# Substitutions in an antibody Fv against a Breoghania monooxygenase family protein

The target is an antibiotic biosynthesis monooxygenase family protein from Breoghania sp.

Target sequence: MSNLFSIVEITIKPQQRGAYLDPLRELLRKGATSGAFLSQKIHINPRKPSTVVVTLRWTSEEAMRAFQNSDLIHDFLNETAGCLAGPSIYKTFTIESEQTLL

Starting Fv, numbered sequentially along each chain: VH: QVQLVQSGAEVKKPGASVKVSCKASGYNFLRSFIHWVRQAPGQGLEWIGEFFVGSGFTNYNEKFKSKATMTVDTSTNTAYMELSSLRSEDTAVYYCASHEVGFFYRTDDYWGQGTLVTVSS VL: DIQMTQSPSSLSASVGDRVTITCSASSSIEAVYWYQQKPGKAPKLLIYDASTLQSGVPSRFSGSGSGTDYTFTISSLQPEDIATYYCQQAYDDHSTFGQGTKVEIK

Co-folded model of the target and the binder:
């Protein structure tokens, strides 16, 4: 079990958010099915409609690298490149602590 | 290291065409956007359009849709922009710029050195 | 397309001066990019997302603003800052640049 956690901030053309989110959901579904993530979330900010944030907890460093180099990413980028307004911001962390509250 | 090396200066007569090349190296060309930007002498920057190499997606500034044609040759990692029906107002330095589109990468823009196209009667 | 209007078109200032450039959009946008272009060189990105400095860019450069009004500031002008500065938006379908601001040393 990996403590690797990534945040990806994507800047899109605001009118293209729907066209971006549908392929993104499918990309993340396929990544989950292939065992890439322990968790994945898509976040939006109502005050910044051009911003989409994805948070990912990776199964392992190997799984992270395999996903980054996969045909899934290539196909996703080919489908969605026209939605982008600038480069993505990407940060990776080690989870220092975590608690699930019920 | 990333390099974008453009073709040399061109002198053309009105009504002619020109094809500017932009050879890329040192990064994943198939996952890249190529942007074309021009700058007339003493003037500001003007965005011509963008091309995503992997899918062939194009998006042109409306002003340039009938003027510019962007293509790529993936076997040589070279982007091209052809300008047709040249007029004196098309005299400018033409830049290619590129960035790699990564889901997890943040890449800077890389710029070519510029290509001067002079249109004179 | 969204028009970007820069002000001033040129300025002359002394080393150490605070320099301010404004950029106004014809309709509301979320952010701008700021570029530096030195004579005979290709443009270089300094600031993206209105206020975020590109890696390796000195802290004397800053940006701010939202909606239609954006500001680029050099807190203490240095000799190597002689250049033309451009704002750009890429949030519309088609990207547009401001007309540029030439900065010179007195």
């Amino acid at each position: 079990m990996s403590n690797l956690f990534s945040i990806v901030e994507i800047t899109i053309k605001p009118q293209q958010r729907g066209a971006y989110l549908d392929p993104l959901r499918e990309l993340l579904r396929k990544g989950a099915t292939s065992g890439a993530f322990l968790s994945q979330k898509i976040h939006i900010n109502p005050r910044k409609p051009s911003t989409v944030v994805v948070t990912l907890r990776w199964t392992s460093e190997e799984a992270m690298r395999a996903f980054q180099n996969s045909d899934l990413i290539h196909d996703f980028l080919n489908e969605t490149a026209g939605c982008l307004a600038g480069p993505s911001i990407y940060k990776t962390f080690t989870i220092e602590s975590e608690q699930t509250l019920l | 290291q990333v390099q974008l090396v453009q073709s040399g200066a061109e002198v053309k007569k009105p009504g002619a065409s020109v094809k500017v090349s932009c050879k890329a190296s040192g990064y994943n060309f198939l996952r890249s956007f190529i942007h074309w930007v021009r700058q007339a002498p003493g003037q500001g920057l003007e965005w011509i359009g963008e091309f995503f190499v992997g899918s062939g997606f194009t998006n042109y500034n409306e002003k340039f849709k009938s003027k510019a044609t962007m293509t790529v040759d993936t076997s040589t990692n070279t982007a091209y922009m052809e300008l047709s029906s040249l007029r004196s107002e098309d005299t400018a330095v033409y830049y290619c710029a590129s960035h790699e589109v990564g889901f997890f990468y943040r890449t800077d823009d890389y710029w070519g050195q510029g290509t001067l196209v002079t249109v004179s009667s | 397309d969204i028009q970007m209007t820069q002000s001033p078109s040129s300025l002359s200032a002394s080393v150490g001066d605070r320099v301010t450039i404004t950029c106004s959009a014809s309709s509301s946008i979320e952010a701008v990019y700021w570029y530096q272009q030195k004579p005979g060189k290709a443009p270089k990105l300094l600031i993206y997302d209105a206020s975020t400095l590109q890696s390796g860019v000195p802290s004397r450069f800053s940006g701010s603003g939202s909606g239609t009004d954006y500001t680029f500031t050099i807190s203490s002008l240095q000799p190597e800052d002689i250049a033309t500065y451009y704002c750009q938006q890429a949030y519309d379908d088609h990207s547009t640049f401001g007309q540029g601001t030439k900065v010179e040393i007195k």

Every structure and outcome here is a computed prediction, and none has been measured in the lab.

## Round 1: heavy-chain R31H

Heavy-chain R31, in CDR-H1, rests against target L77. R31H is a large predicted loss for binding, so the starting design remains the template.

The variant cannot be placed reliably on the target, which leaves no new contacts to inspect. Histidine may lack the reach of arginine's long, flexible side chain.

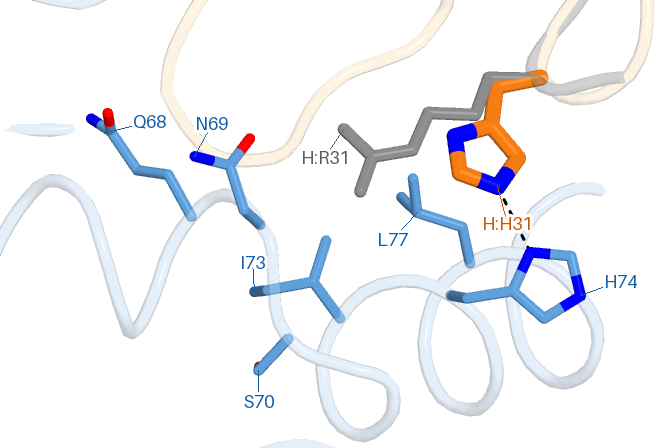
Heavy-chain R31H near target I73, H74 and L77, with the old side chain gray, the new one orange and target residues blue. In every panel, a dashed line is a polar contact in that particular model; the description keeps to bonds found in a majority of the models.

## Round 2: heavy-chain R31F + S55T + light-chain E30V

Heavy-chain R31 touches target L77, and heavy-chain S55 in CDR-H2 touches target N78. Light-chain E30 in CDR-L1 lies against target K48, P49 and S50, hydrogen bonding to that serine's backbone and side chain. Predicted affinity following these substitutions decreases sharply, and the template stays.

Again, no dependable bound structure emerges. Valine cannot make glutamate's side-chain hydrogen bonds, and round 1 suggests that replacing R31 is risky, but the effects cannot be separated.

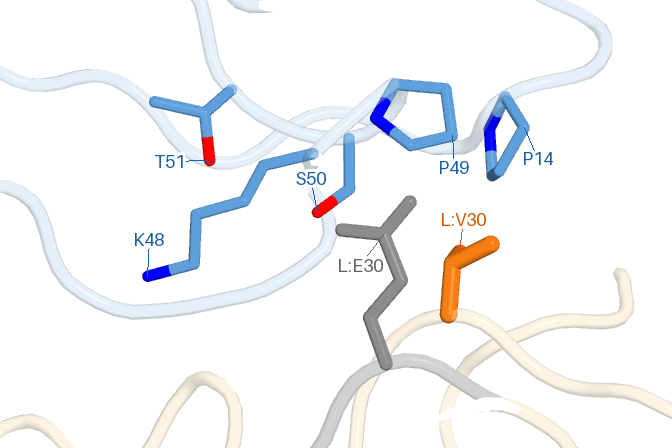
Light-chain E30V beside target K48, P49 and S50.

## Round 3: heavy-chain F52I + F104L

Heavy-chain F52 in CDR-H2 covers target helix residues L77, N78 and A81. Heavy-chain F104 in CDR-H3 sits among target V8, L56, W58, F67, Q68, I73 and Y90. The F52I + F104L variant is predicted to bind worse and is dropped.

I52 has no stable contact, and L104 keeps only target V8. The Fv shifts, separating heavy-chain E50, S55 and F57 from target K13, N78 and G82, respectively. Leucine probably underfills the largely hydrophobic pocket, though either substitution could drive the shift.

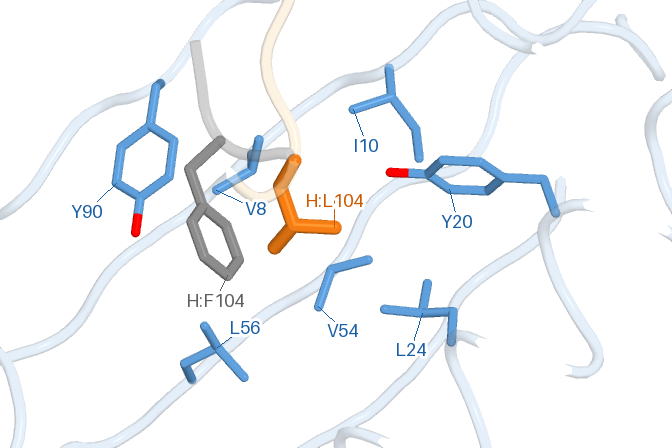
Heavy-chain F104L near target V8, L56 and Y90, with the old binder laid onto the new pose.

## Round 4: heavy-chain F52H + F103L

Heavy-chain F52 touches target L77, N78 and A81, while heavy-chain F103 in CDR-H3 touches target L24 and F76. F52H + F103L is modelled as binding-neutral, and the template is unchanged.

H52 keeps target N78 and A81, L103 meets target V8 and I10 instead of its former partners, and heavy-chain R31 leaves target L77. Histidine plausibly preserves a flat ring against the helix while leucine finds alternative hydrophobic packing.

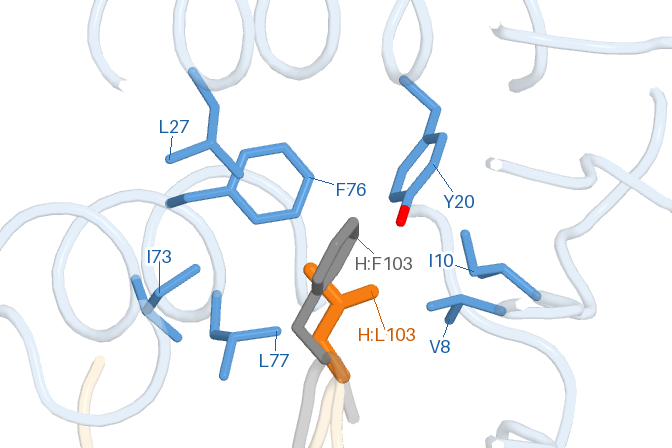
Heavy-chain F103L among target V8, I10 and F76.

## Round 5: heavy-chain S55G + light-chain Y48N + Y91K

Heavy-chain S55 contacts target N78. Light-chain Y48, a framework residue, lies on target I89, and light-chain Y91 in CDR-L3 meets target T11 and S50. Computed affinity falls far below the template's, so nothing carries forward.

The bound position is too uncertain to read contacts from. Trading both tyrosines for polar, nonaromatic residues may remove useful packing, and glycine may loosen CDR-H2.

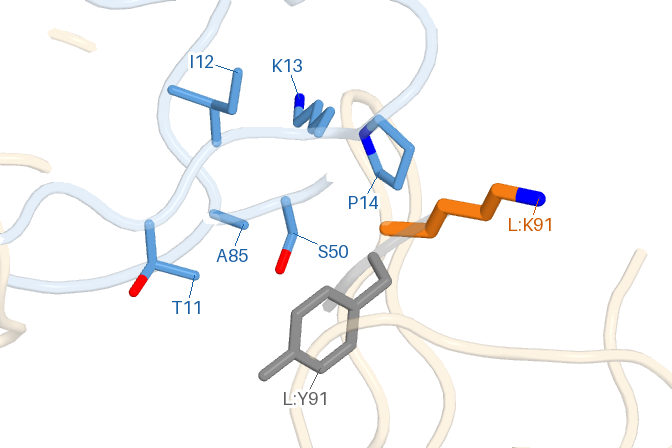
Light-chain Y91K near target T11, K13 and S50, with the variant laid onto the earlier design's pose.

## Round 6: heavy-chain H99W

Heavy-chain H99 in CDR-H3 makes no consistent contact with the target. The H99W variant is predicted to bind better and becomes the template.

W99 lies against target loop residues L84, G86 and P87, and heavy-chain R31 gains a hydrogen bond to target H74. The larger indole likely spans a gap that histidine leaves open. Proline and the exposed backbone at glycine both make good surfaces for a broad aromatic ring.

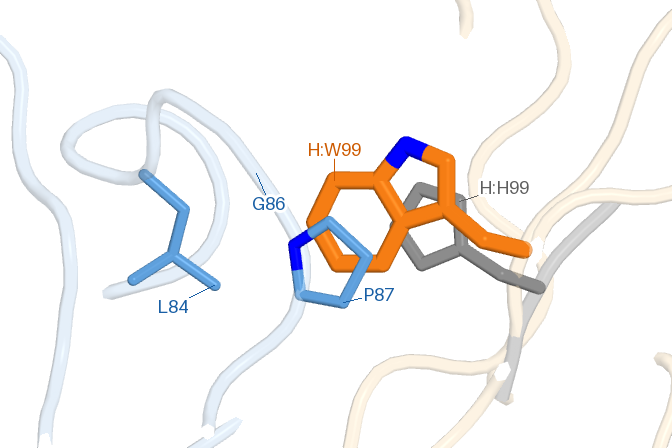
Heavy-chain H99W beside target L84, G86 and P87.

## Round 7: heavy-chain W99F + light-chain Y48D

Heavy-chain W99 covers target L84, G86 and P87, and light-chain Y48 touches target I89. The pair of substitutions is a large computed loss for binding and is discarded.

F99 has no lasting contact, D48 meets target P87 in place of I89, and heavy-chain F103 picks up target I73. Phenylalanine seems too short to replace tryptophan here, although putting a charge against a nonpolar surface may also cost something.

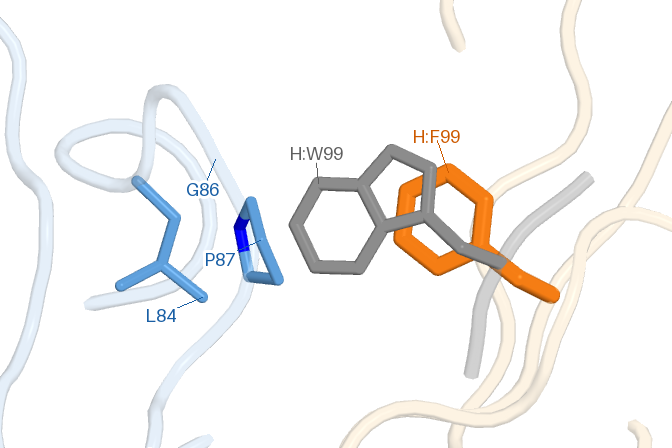
Heavy-chain W99F with target L84, G86 and P87.

## Round 8: heavy-chain F104M + T107I

Heavy-chain F104 fills the pocket described in round 3, while T107, also in CDR-H3, grazes target P87 and S88. With the template as reference, predicted affinity decreases, and neither substitution is kept.

M104 retains target W58, Q68 and Y90 but loses V8, L56, F67 and I73. I107 settles on target P87. Heavy-chain F103 trades target I10 for F67 and I73, and heavy-chain R31 loses its hydrogen bond. As in round 3, poorer pocket filling is a likely cause, but it is not tested alone.

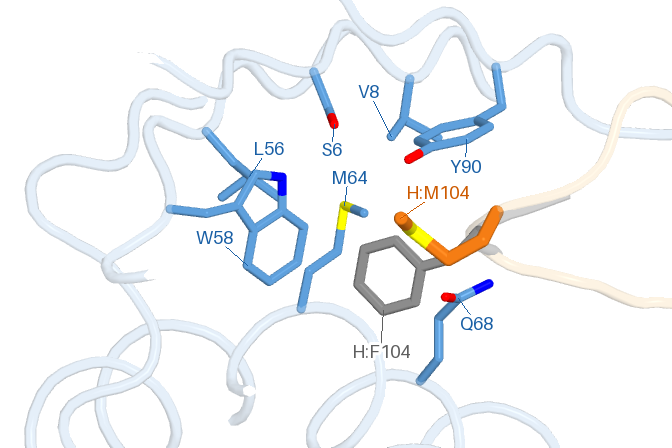
Heavy-chain F104M among target V8, L56, W58, Q68 and Y90.

## Round 9: heavy-chain V101I

Heavy-chain V101 in CDR-H3 sits against target L77 and L84. The V101I variant is expected to bind worse, so valine stays.

I101 keeps both partners and adds target A81, so the contacts do not explain the result. One possibility is that the extra carbon crowds an already snug site.

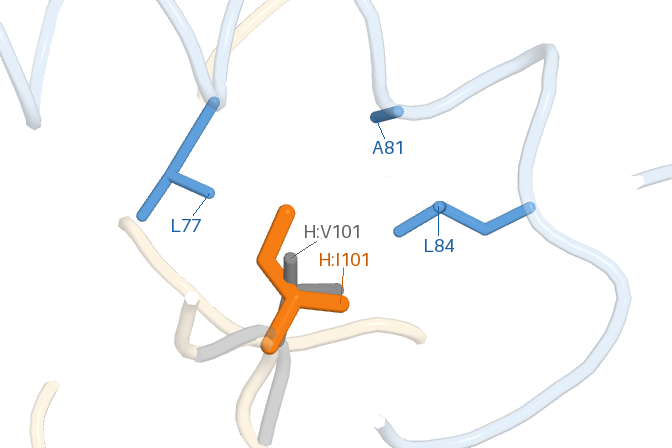
Heavy-chain V101I beside target L77, A81 and L84.

## Round 10: heavy-chain S55Y + N59Q + light-chain D92Q

In CDR-H2, heavy-chain S55 touches target N78 and heavy-chain N59 brushes target K13. Light-chain D92 in CDR-L3 has marginal contact with target K13 and Q15. The combination is a large predicted loss for binding, and the template stands.

Y55 and Q59 keep the same partners, while Q92 grazes target P14. Heavy-chain T107 gains a backbone hydrogen bond with target S88, but light-chain E30 loses target K48 and its hydrogen bond to the S50 side chain. The bulky tyrosine might disturb how the Fv sits, though no single substitution can be blamed.

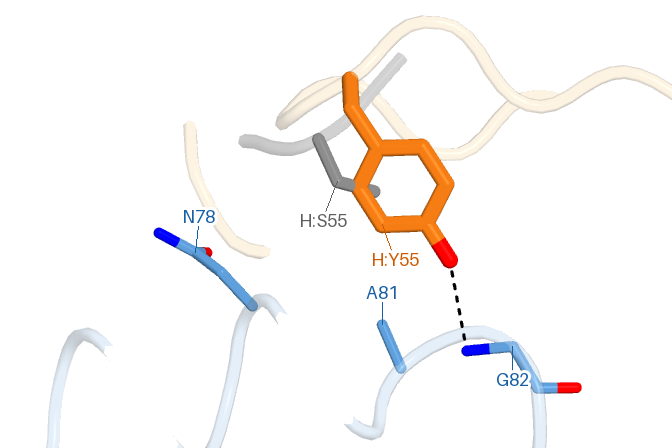
Heavy-chain S55Y near target N78, A81 and G82.

## Round 11: heavy-chain W99L + Y105N + T107S

All of these lie in CDR-H3: W99 covers target L84, G86 and P87, Y105 skims target S88 and Y90, and T107 skims target P87 and S88. Modelled affinity following the substitutions decreases, and they are set aside.

L99 reaches only target P87, and N105 stays peripheral. S107 packs against target P87 and hydrogen bonds to S88, while light-chain Y33 also gains target P87. These additions may be too little to offset losing the indole.

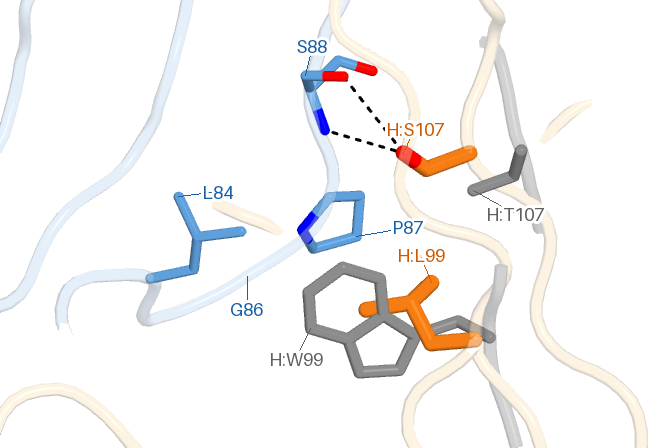
Heavy-chain W99L + T107S along target L84, G86, P87 and S88.

## Round 12: heavy-chain Y105E + light-chain E30D + T52R

Heavy-chain Y105 lightly touches target S88 and Y90, and light-chain E30 holds the target loop from K48 to S50. Light-chain T52 in CDR-L2 has no regular partner. This variant is predicted to bind better and becomes the template.

R52 forms a salt bridge with target E9 and rests on target I89. E105 and D30 keep their predecessors' contacts, and heavy-chain R31 loses its hydrogen bond to target H74. Arginine is the likeliest contributor, although it is not isolated. In the starting design, light-chain D49 sits close to the like-charged target E9, so a positive charge should suit this patch.

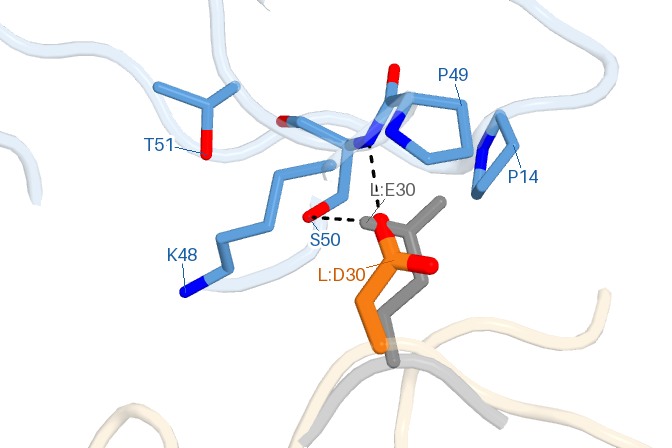
Light-chain E30D beside target K48, P49 and S50.

## Round 13: light-chain Y91R

In the current template, light-chain Y91 lies against target P14 and S50. Y91R is a predicted loss for binding, so tyrosine is retained.

R91 only brushes target Q15, and heavy-chain F103 loses target V54. A flexible cation appears to be a poor substitute for a ring against proline, which also fits the lysine in round 5.

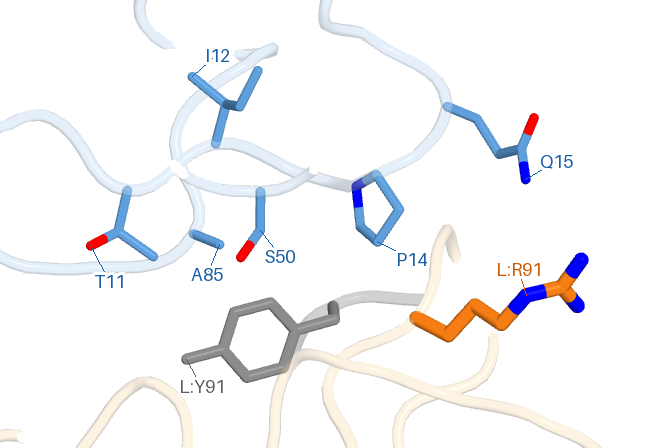
Light-chain Y91R near target P14, Q15 and S50.

## Round 14: heavy-chain R106Y + T107S

In CDR-H3, heavy-chain R106 just reaches target Y90, and heavy-chain T107 grazes target P87 and S88. Predicted affinity following R106Y + T107S increases, and both enter the template.

Y106 packs against target P87, which S107 touches only lightly. Light-chain D93 gains a hydrogen bond to target Q16, while light-chain D30 leaves target P49. The new pairing of ring and proline is a plausible reason, but serine's share is unknown, as it is in round 11.

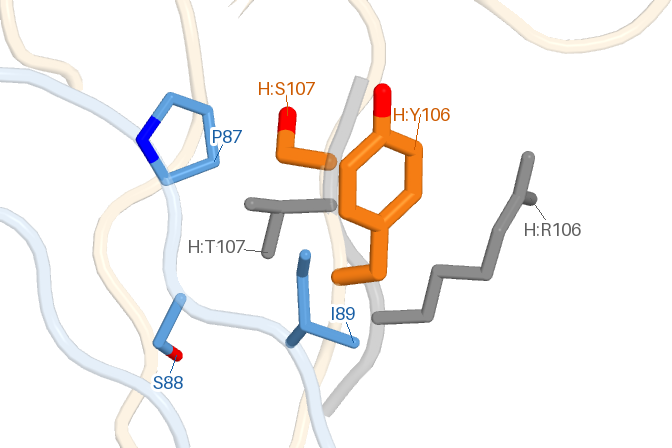
Heavy-chain R106Y + T107S beside target P87, S88 and I89.

## Round 15: heavy-chain F57L

Heavy-chain F57 in CDR-H2 lies over target G82. The F57L variant is predicted to bind much worse and is rejected.

L57 still touches that glycine, but heavy-chain S55 loses target N78. Light-chain D93 swaps its hydrogen bond to target Q16 for a salt bridge with target K13, and light-chain D30 regains target P49. These changes hardly explain so large a drop. A flat ring may simply fit the helix backbone at glycine better than branched leucine does.

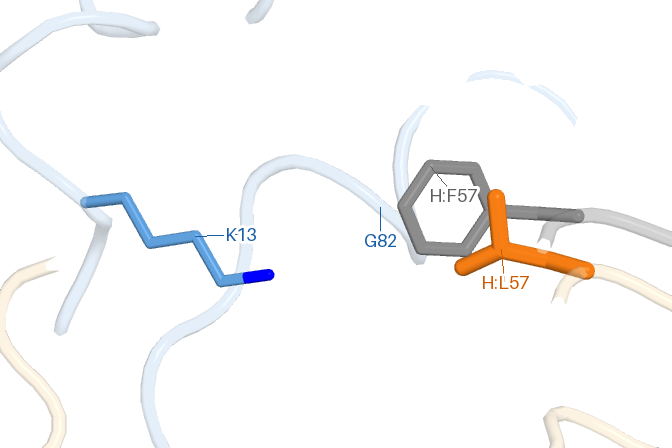
Heavy-chain F57L near target K13 and G82.

## Round 16: heavy-chain S107V + light-chain A90W

Heavy-chain S107 grazes target P87, and light-chain A90 in CDR-L3 grazes target K13 and A85. S107V + A90W is a large modelled loss for binding, leaving the template unchanged.

V107 remains marginal, while W90 presses against target K13, A85 and G86. Light-chain D30 regains target P49, but light-chain D49 comes close to target E9. Crowding by tryptophan and repulsion between the acids may outweigh the extra packing, and valine could also contribute.

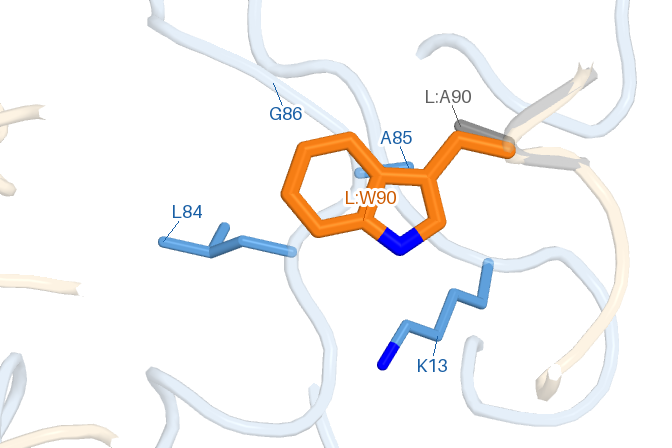
Light-chain A90W among target K13, A85 and G86.

## The resulting design

The best design is the round 14 template, with heavy-chain H99W + Y105E + R106Y + T107S and light-chain E30D + T52R. It is predicted to bind far better than the starting Fv, and its interface is modelled with confidence.

Final Fv: VH: QVQLVQSGAEVKKPGASVKVSCKASGYNFLRSFIHWVRQAPGQGLEWIGEFFVGSGFTNYNEKFKSKATMTVDTSTNTAYMELSSLRSEDTAVYYCASWEVGFFEYSDDYWGQGTLVTVSS VL: DIQMTQSPSSLSASVGDRVTITCSASSSIDAVYWYQQKPGKAPKLLIYDASRLQSGVPSRFSGSGSGTDYTFTISSLQPEDIATYYCQQAYDDHSTFGQGTKVEIK

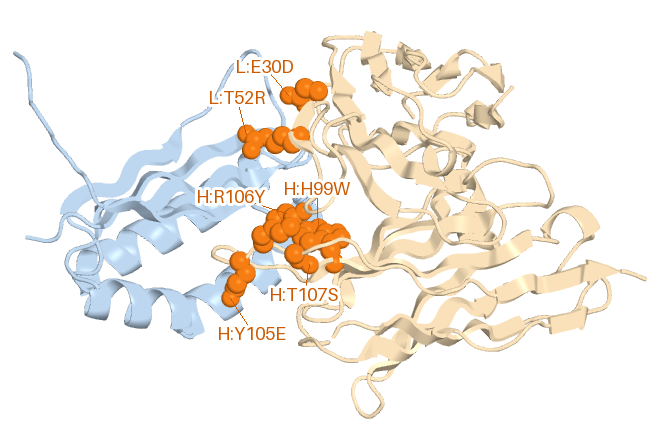
The whole final complex, with the target pale blue, the binder pale orange and side chains that differ from the start as orange spheres.

## What this target wants from a binder

The predictions favor an aromatic CDR-H3. Heavy-chain F104 fills the pocket around target V8, L56, W58 and F67, and heavy-chain W99 covers target L84, G86 and P87, with heavy-chain Y106 also on that proline. Only H99W is isolated as a predicted gain. Valine is preferred to isoleucine at heavy-chain 101, and phenylalanine is strongly preferred to leucine at heavy-chain 57. Heavy-chain 52 and 103 look more forgiving, accepting histidine and leucine together.

Around this core, the favored design keeps heavy-chain R31 on target L77, light-chain Y48 on target I89 and light-chain Y91 on target P14. An acid at light-chain 30 hydrogen bonds to target S50. Charges are paired: heavy-chain E50 with target K13, light-chain D49 with target K48, and light-chain R52 with target E9.

The predictions argue against shrinking heavy-chain F57, W99 or F104, replacing heavy-chain R31 with a ring, or putting a cation at light-chain 91. They also suggest caution with added bulk at heavy-chain 55 and 101 or light-chain 90, where larger side chains keep or add contacts in variants that are nonetheless expected to bind worse.